Designing an antibody against a mycobacterial YbaB/EbfC protein

The target is a Mycobacterium protein of the YbaB/EbfC DNA-binding family, and the sequence used here may be a single domain of it. The site spans helices, strands and a short loop, with many charged side chains.

Target sequence: MTDDDSADLVGLANLLDRVAGEARSEGGLVEVKVDSRGRVTDVWLDDRVSRVPADQLAEAIAEVCGAAFNDRLDRLAEVISDYDRTHGLANGVLDHLHAAVDRLR

Starting antibody Fv: VH: EVQLVQSGAEVKKPGASVKVSCKASGYTFTSKNIHWVRQAPGQGLEWIGYIDPKDGDTTYRRKFQGRVTMTADTSTSTVYMELSSLRSEDTAVYYCAREYVVSASLRYWGQGTLVTVSS VL: DVQVTQSPSSLSASVGDRVTITCRSSQSVLKGFFRNYLSWYLHKPGKAPQLLIYEADLYVSGVPDRFSGSGSGTDFTLTISSLQPEDFATYYCQQSYDDVPTFGQGTKVEIK

In silico complex, binder last:
Amino acid sequence: MTDDDSADLVGLANLLDRVAGEARSEGGLVEVKVDSRGRVTDVWLDDRVSRVPADQLAEAIAEVCGAAFNDRLDRLAEVISDYDRTHGLANGVLDHLHAAVDRLR
Amino acid sequence: EVQLVQSGAEVKKPGASVKVSCKASGYTFTSKNIHWVRQAPGQGLEWIGYIDPKDGDTTYRRKFQGRVTMTADTSTSTVYMELSSLRSEDTAVYYCAREYVVSASLRYWGQGTLVTVSS
Amino acid sequence: DVQVTQSPSSLSASVGDRVTITCRSSQSVLKGFFRNYLSWYLHKPGKAPQLLIYEADLYVSGVPDRFSGSGSGTDFTLTISSLQPEDFATYYCQQSYDDVPTFGQGTKVEIK
Repeated sequence: MTDDDSADLVGLANLLDRVAGEARSEGGLVEVKVDSRGRVTDVWLDDRVSRVPADQLAEAIAEVCGAAFNDRLDRLAEVISDYDRTHGLANGVLDHLHAAVDRLR
Repeated sequence: EVQLVQSGAEVKKPGASVKVSCKASGYTFTSKNIHWVRQAPGQGLEWIGYIDPKDGDTTYRRKFQGRVTMTADTSTSTVYMELSSLRSEDTAVYYCAREYVVSASLRYWGQGTLVTVSS
Repeated sequence: DVQVTQSPSSLSASVGDRVTITCRSSQSVLKGFFRNYLSWYLHKPGKAPQLLIYEADLYVSGVPDRFSGSGSGTDFTLTISSLQPEDFATYYCQQSYDDVPTFGQGTKVEIK
């Protein structure tokens, strides 16, 4: 690995550290944000949720959290692929990174 | 690598139509929308519309509604933009461009196609 | 439609200068908690436009460190910390908040 290869991997890490995810429920009653580490950091609920049975709301929140997590993973995969097309990753690194992202799905 | 390769320059008379092609490679053709953007001499960038190659769904800027038609051919991984009833003001370089992540940010661009409309 | 307006329309600068370009949208382009649907492009004559920044402050790979984006809602800034010879170009902001993206009118950065 050359010094240029090491600088390229630092560049990729910096890009990935800024990637977050978000999702909204059908109807727009629930919105969730996950941070660059995949942790839920924000949940927004529309005032109309007071008309929704608690078990339905809980299910919607759980689904939106999963969707926000997967939104982040989709963005990570795209950034990794774009980085490879611009800089060229070492043999097997692209496949390894994509496999790591896929395991989290 | 993602590439968008456009058809060559066109010279047209007012009232004619032009059809510009954009052949995509290096990714799954149906996974991202393709946009068309033009730049007339001395002017800025102007968005025309996009097509979803998966189902052929299109959205056009209102200014072009009724004059522009975008189509996609999945068998050749090619998008087409046809502009009819050409006027001298339609003289421009026309670009196709592919979306980046999940936004309408345009990451990958074709080389551009000059369309000249003159009498 | 959401409109975006750039300032200035043109500027003259020397290599090494700090350059600041602003973009103002007619309505907020913030969707959800954190995503500002605002992009910056570099465009040189005879070349296709080049995406520099998306979602206000996220860089595509290969963009030099001297480029930075900031802002939220309606007011956005592209900054070039130390202008290089290859940076003389026209810069465009673009909103993509709704399904009708619009570009700013452009800012031409010329060598002094």

Binder residues carry the label VH or VL, and all others belong to the target. Numbering is sequential along each chain. Every structure and outcome here is a computed prediction, untested by experiment.

Problem. VL F34 rests against target A20, G21, E22 and K33. Does VL F34D raise, lower or preserve predicted binding relative to the start?

Solution. It raises predicted binding greatly, and this becomes the best design so far. The aspartate forms a salt bridge with K33, which probably outweighs both the lost ring and the like charge of nearby E22.

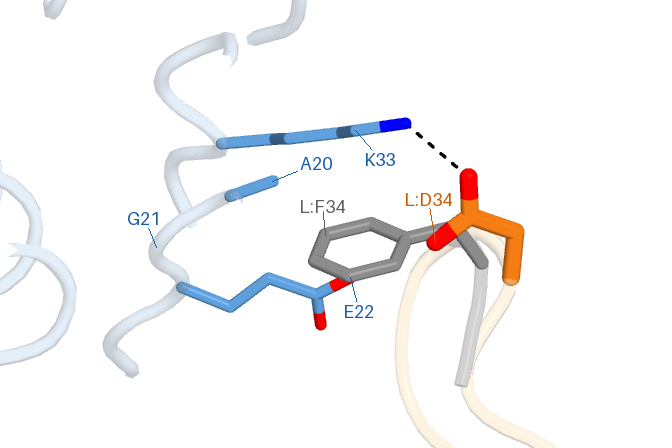
VL F34D, with the old side chain gray, the new one orange, and target A20, G21, E22 and K33 blue. Here and below, any dashes link polar atoms that lie close in one sampled model; a bond that most other predictions lack is treated as absent in the text.

Problem. VL R35 forms a salt bridge with target D71, hydrogen bonds to the A20 backbone and lies against E22 and R75. Should VL R35W bind worse than the best design so far?

Solution. Yes, it is predicted to bind worse. Tryptophan covers A20, G21, E22 and K33, but this apparently cannot replace the salt bridge and backbone bond.

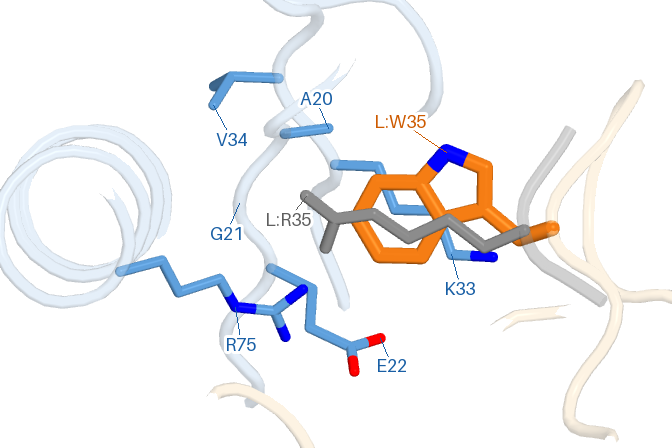
VL R35W near target A20, E22, K33 and R75, with the old binder overlaid on the new pose.

Problem. VH R107, in the third heavy-chain binding loop, pairs with target D82 and hydrogen bonds to T86. Identify the impact of VH R107K on binding strength.

Solution. Predicted strength falls sharply. The variant cannot be placed reliably on the target, so its contacts are unknown. Lysine keeps the charge, which suggests that arginine's broad, hydrogen-bonding tip also matters.

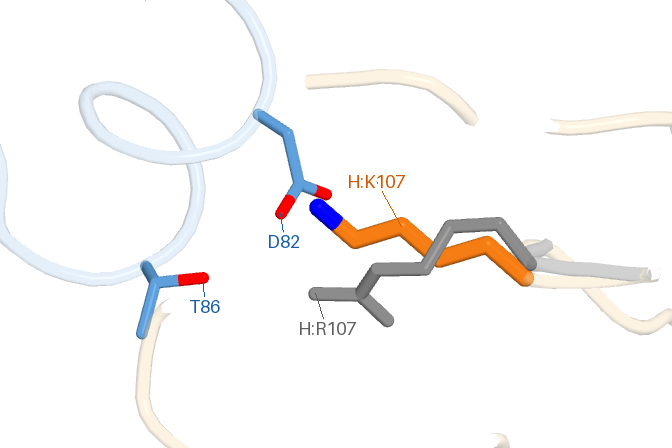
VH R107K overlaid on the earlier pose, beside target D82 and T86.

Problem. VL E55 makes a salt bridge with target R75. Indicate whether VL E55R raises, lowers or preserves binding.

Solution. It lowers predicted binding greatly, and no dependable complex emerges. The likely cause is that an attractive pair becomes two positive charges facing each other.

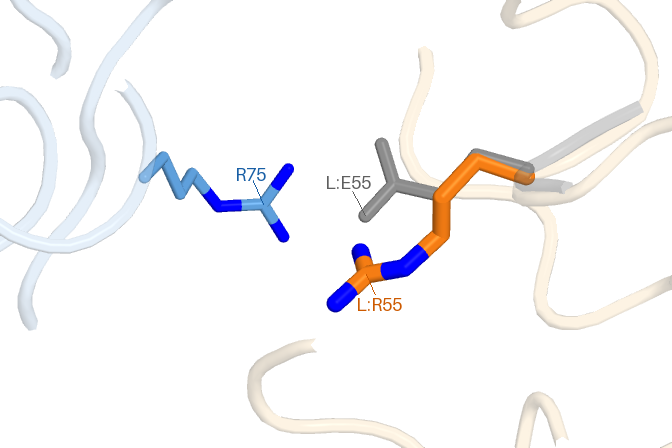
VL E55R overlaid on the earlier pose, beside target R75.

Problem. VL F33 lies across the target's strands, touching E22, E31, V32, K33, D42, V43 and W44. Would you expect VL F33H to bind worse?

Solution. No, predicted binding is about the same, and phenylalanine stays. Histidine sits against E31 and W44 and hydrogen bonds to E31, so polar bonds may offset its narrower footprint.

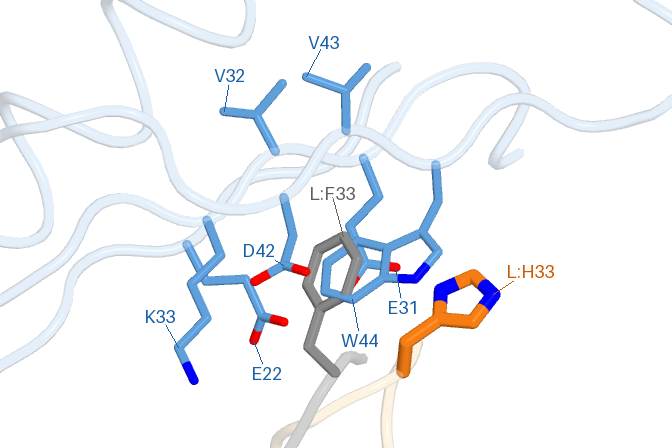
VL F33H among target E22, E31, K33, D42 and W44.

Problem. VL R35 reaches target D71 and the A20 backbone. What does VL R35N do to binding strength?

Solution. Predicted strength drops steeply. Asparagine hydrogen bonds to E22 and touches K33, but loses both of the arginine's links. It is probably too short to replace them, and it has no charge to offer D71.

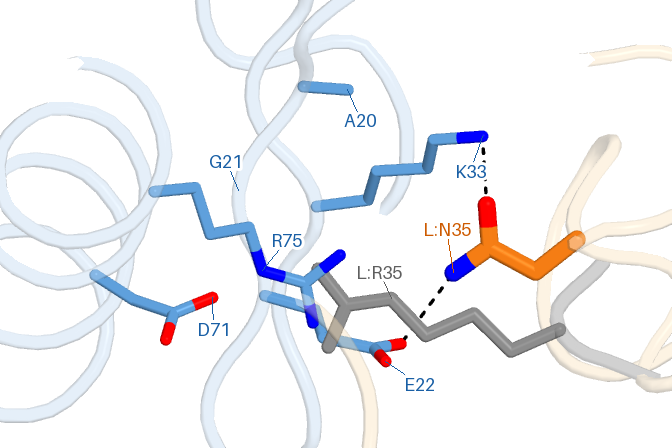
VL R35N with target A20, E22, K33, D71 and R75.

Problem. The same VL R35 sits by acidic E22 and D71 on the target, but also close to basic R75. Does VL R35D raise, lower or preserve binding?

Solution. It lowers predicted binding by a wide margin, leaving no trustworthy model of the complex. Any attraction to R75 is presumably outweighed by the lost arginine contacts and by repulsion from the acids.

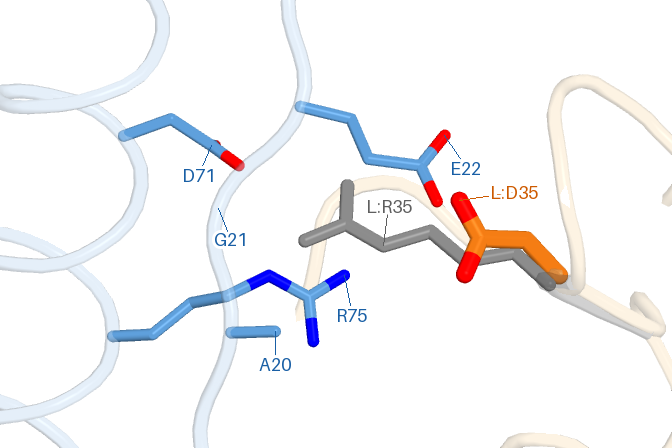
VL R35D overlaid on the earlier pose, near target A20, E22, D71 and R75.

Problem. VL L58, in the second light-chain binding loop, leans on target R18. Should VL L58M bind worse than the best design so far?

Solution. No, it is predicted to bind better, and the edit is carried forward. Methionine keeps the R18 contact and also reaches V19, perhaps because its unbranched, flexible chain follows the surface more easily.

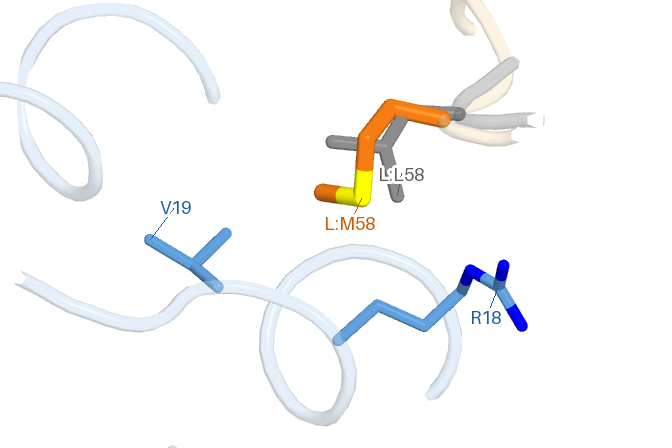
VL L58M beside target R18 and V19.

Problem. VH V102 only grazes target R75. Identify the impact of VH V102S on binding strength.

Solution. Predicted strength increases, and this edit is kept too. Serine makes no lasting target contact, while VH E1 loses touch with R85 and VH R107 loses its bond to T86. The contacts do not explain the gain.

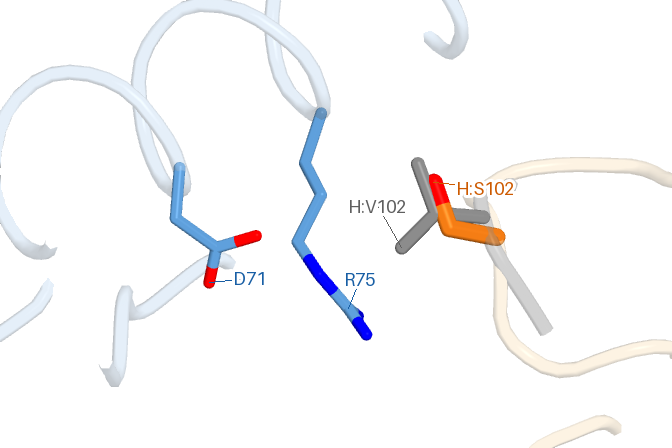
VH V102S with target D71 and R75.

Problem. VL F33 still covers the target's strands, including E31 and W44, and now has a backbone hydrogen bond with E22. Indicate whether VL F33K raises, lowers or preserves binding.

Solution. It lowers predicted binding greatly. Lysine merely brushes D42, and a new salt bridge from VL K31 to target E31 does not rescue the design. Since histidine is tolerated, this patch seems to favor a flat ring.

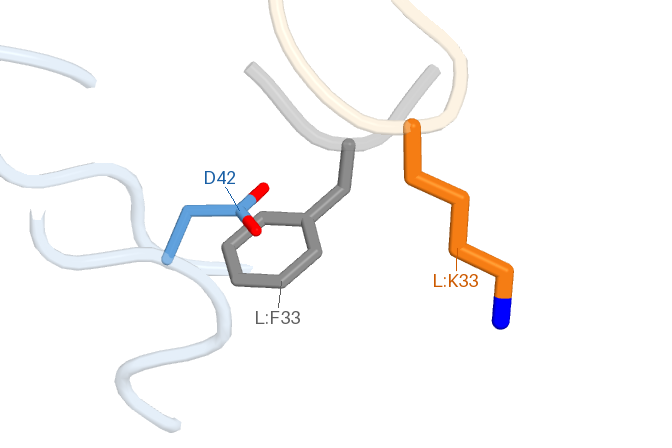
VL F33K near target D42, with the old binder overlaid on the new pose.

Problem. VH R107 now pairs with target D82 without bonding to T86, and sits near the like charge of R85. In this setting, should VH R107K bind worse than the best design so far?

Solution. Yes, predicted binding is worse. Lysine keeps both the packing and the salt bridge with D82, so the contacts offer little explanation. Arginine may simply engage that acid with better geometry.

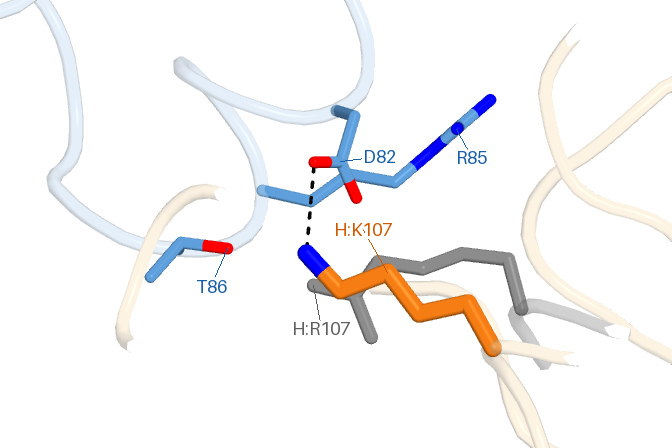
VH R107K with target D82, R85 and T86.

Problem. VH V101 nestles against R75 and E78 on a target helix. How does VH V101L affect binding strength?

Solution. Predicted strength decreases. Leucine touches the same residues and adds a backbone hydrogen bond with E78, but the bonds from VH Y100 to D82 and from VL S61 to T86 disappear. The larger side chain may nudge the binder out of position along the helix.

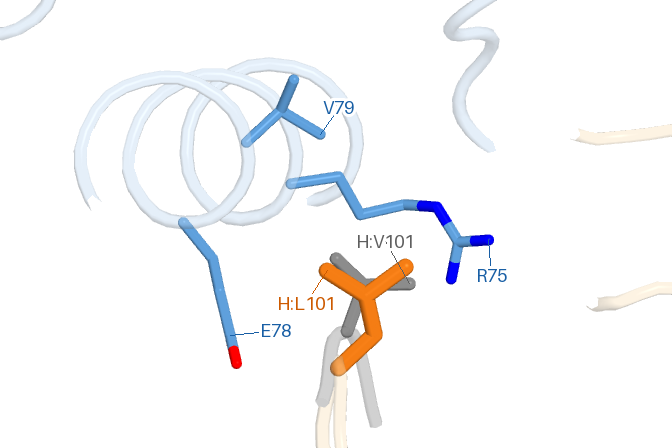
VH V101L beside target R75, E78 and V79.

Problem. VH Y108 hydrogen bonds to target D82 and presses against both it and R85. Does VH Y108P raise, lower or preserve binding?

Solution. It lowers predicted binding. Proline has no consistent contact with the target, and the backbone bond between VH V2 and R85 is lost. Removing the ring and its hydroxyl is the likely cause, though proline may also distort the loop.

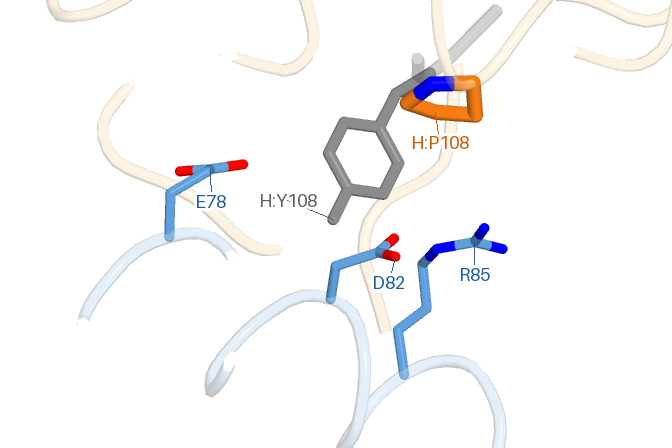
VH Y108P with target E78, D82 and R85.

Problem. VL R35 still holds target D71 and the A20 backbone. Would you expect VL R35S to bind worse than the best design so far?

Solution. Yes, it is predicted to bind worse. Serine hydrogen bonds to K33, and new bonds join VH S102 to R75 and VL Y37 to E22. As with tryptophan and asparagine, the substitute contacts seem worth less than the arginine's.

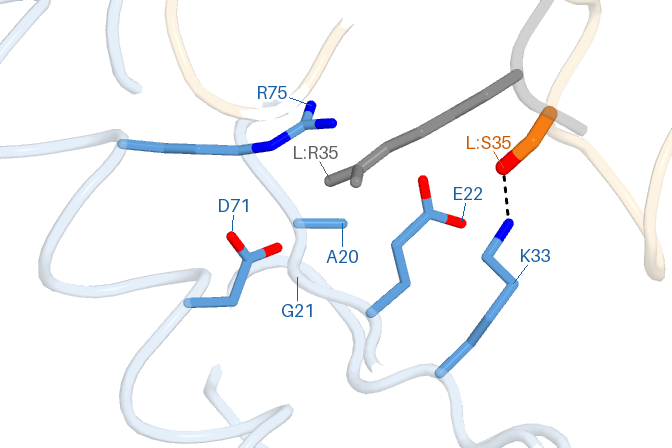
VL R35S with target A20, E22, K33, D71 and R75.

Problem. VL E55 remains paired with target R75. Identify the impact on binding strength of VL E55Q, which keeps the size but removes the charge.

Solution. Predicted strength decreases greatly. The binder adopts a different pose, in which glutamine hydrogen bonds to E22. Together with VL E55R, this suggests that a negative charge opposite R75 helps hold the binder in place.

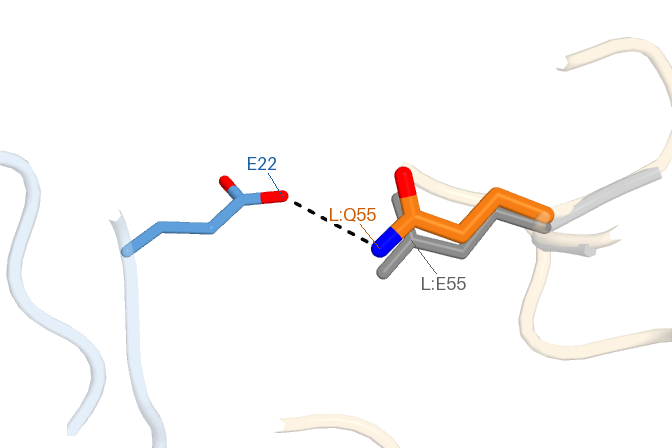
VL E55Q near target E22, with the old binder overlaid on the new pose.

The best design overall is VL F34D + VL L58M + VH V102S, which is predicted to bind far better than the start and has a confidently modelled interface.

Final sequence: VH: EVQLVQSGAEVKKPGASVKVSCKASGYTFTSKNIHWVRQAPGQGLEWIGYIDPKDGDTTYRRKFQGRVTMTADTSTSTVYMELSSLRSEDTAVYYCAREYVSSASLRYWGQGTLVTVSS VL: DVQVTQSPSSLSASVGDRVTITCRSSQSVLKGFDRNYLSWYLHKPGKAPQLLIYEADMYVSGVPDRFSGSGSGTDFTLTISSLQPEDFATYYCQQSYDDVPTFGQGTKVEIK

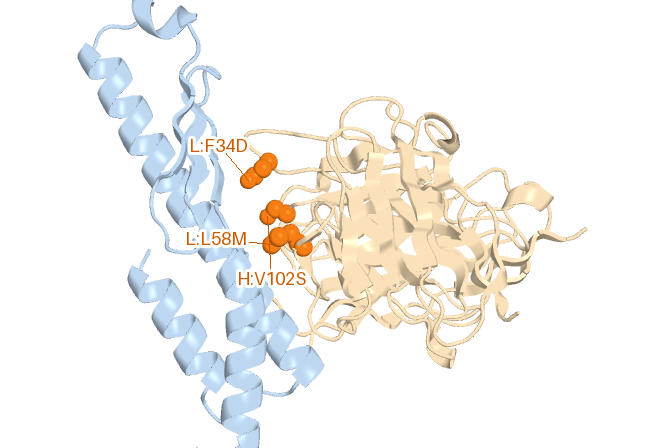
The final complex, with the target pale blue, the binder pale orange and the side chains that differ from the start as orange spheres.

Along the target's helical surface, the predictions favor matched charges: VL E55 opposite R75, and arginine at VH 107 opposite D82. They prefer tyrosine to proline at VH 108, and compact valine to leucine at VH 101. VH R98 and VH Y100 also contact E78, but neither is varied here.

Over the strands and loop, they favor a ring at VL 33, aspartate at VL 34 facing K33, and arginine at VL 35 linking the A20 backbone to helical D71. Methionine suits VL 58 beside R18, although its V19 contact does not persist in the final model. Serine is preferred to valine at VH 102, for unclear reasons.

The predictions argue against neutralizing or reversing VL E55, replacing VL R35, or putting lysine at VL 33 or VH 107. On this target, keeping a charge or gaining a hydrogen bond is not by itself enough to preserve predicted binding.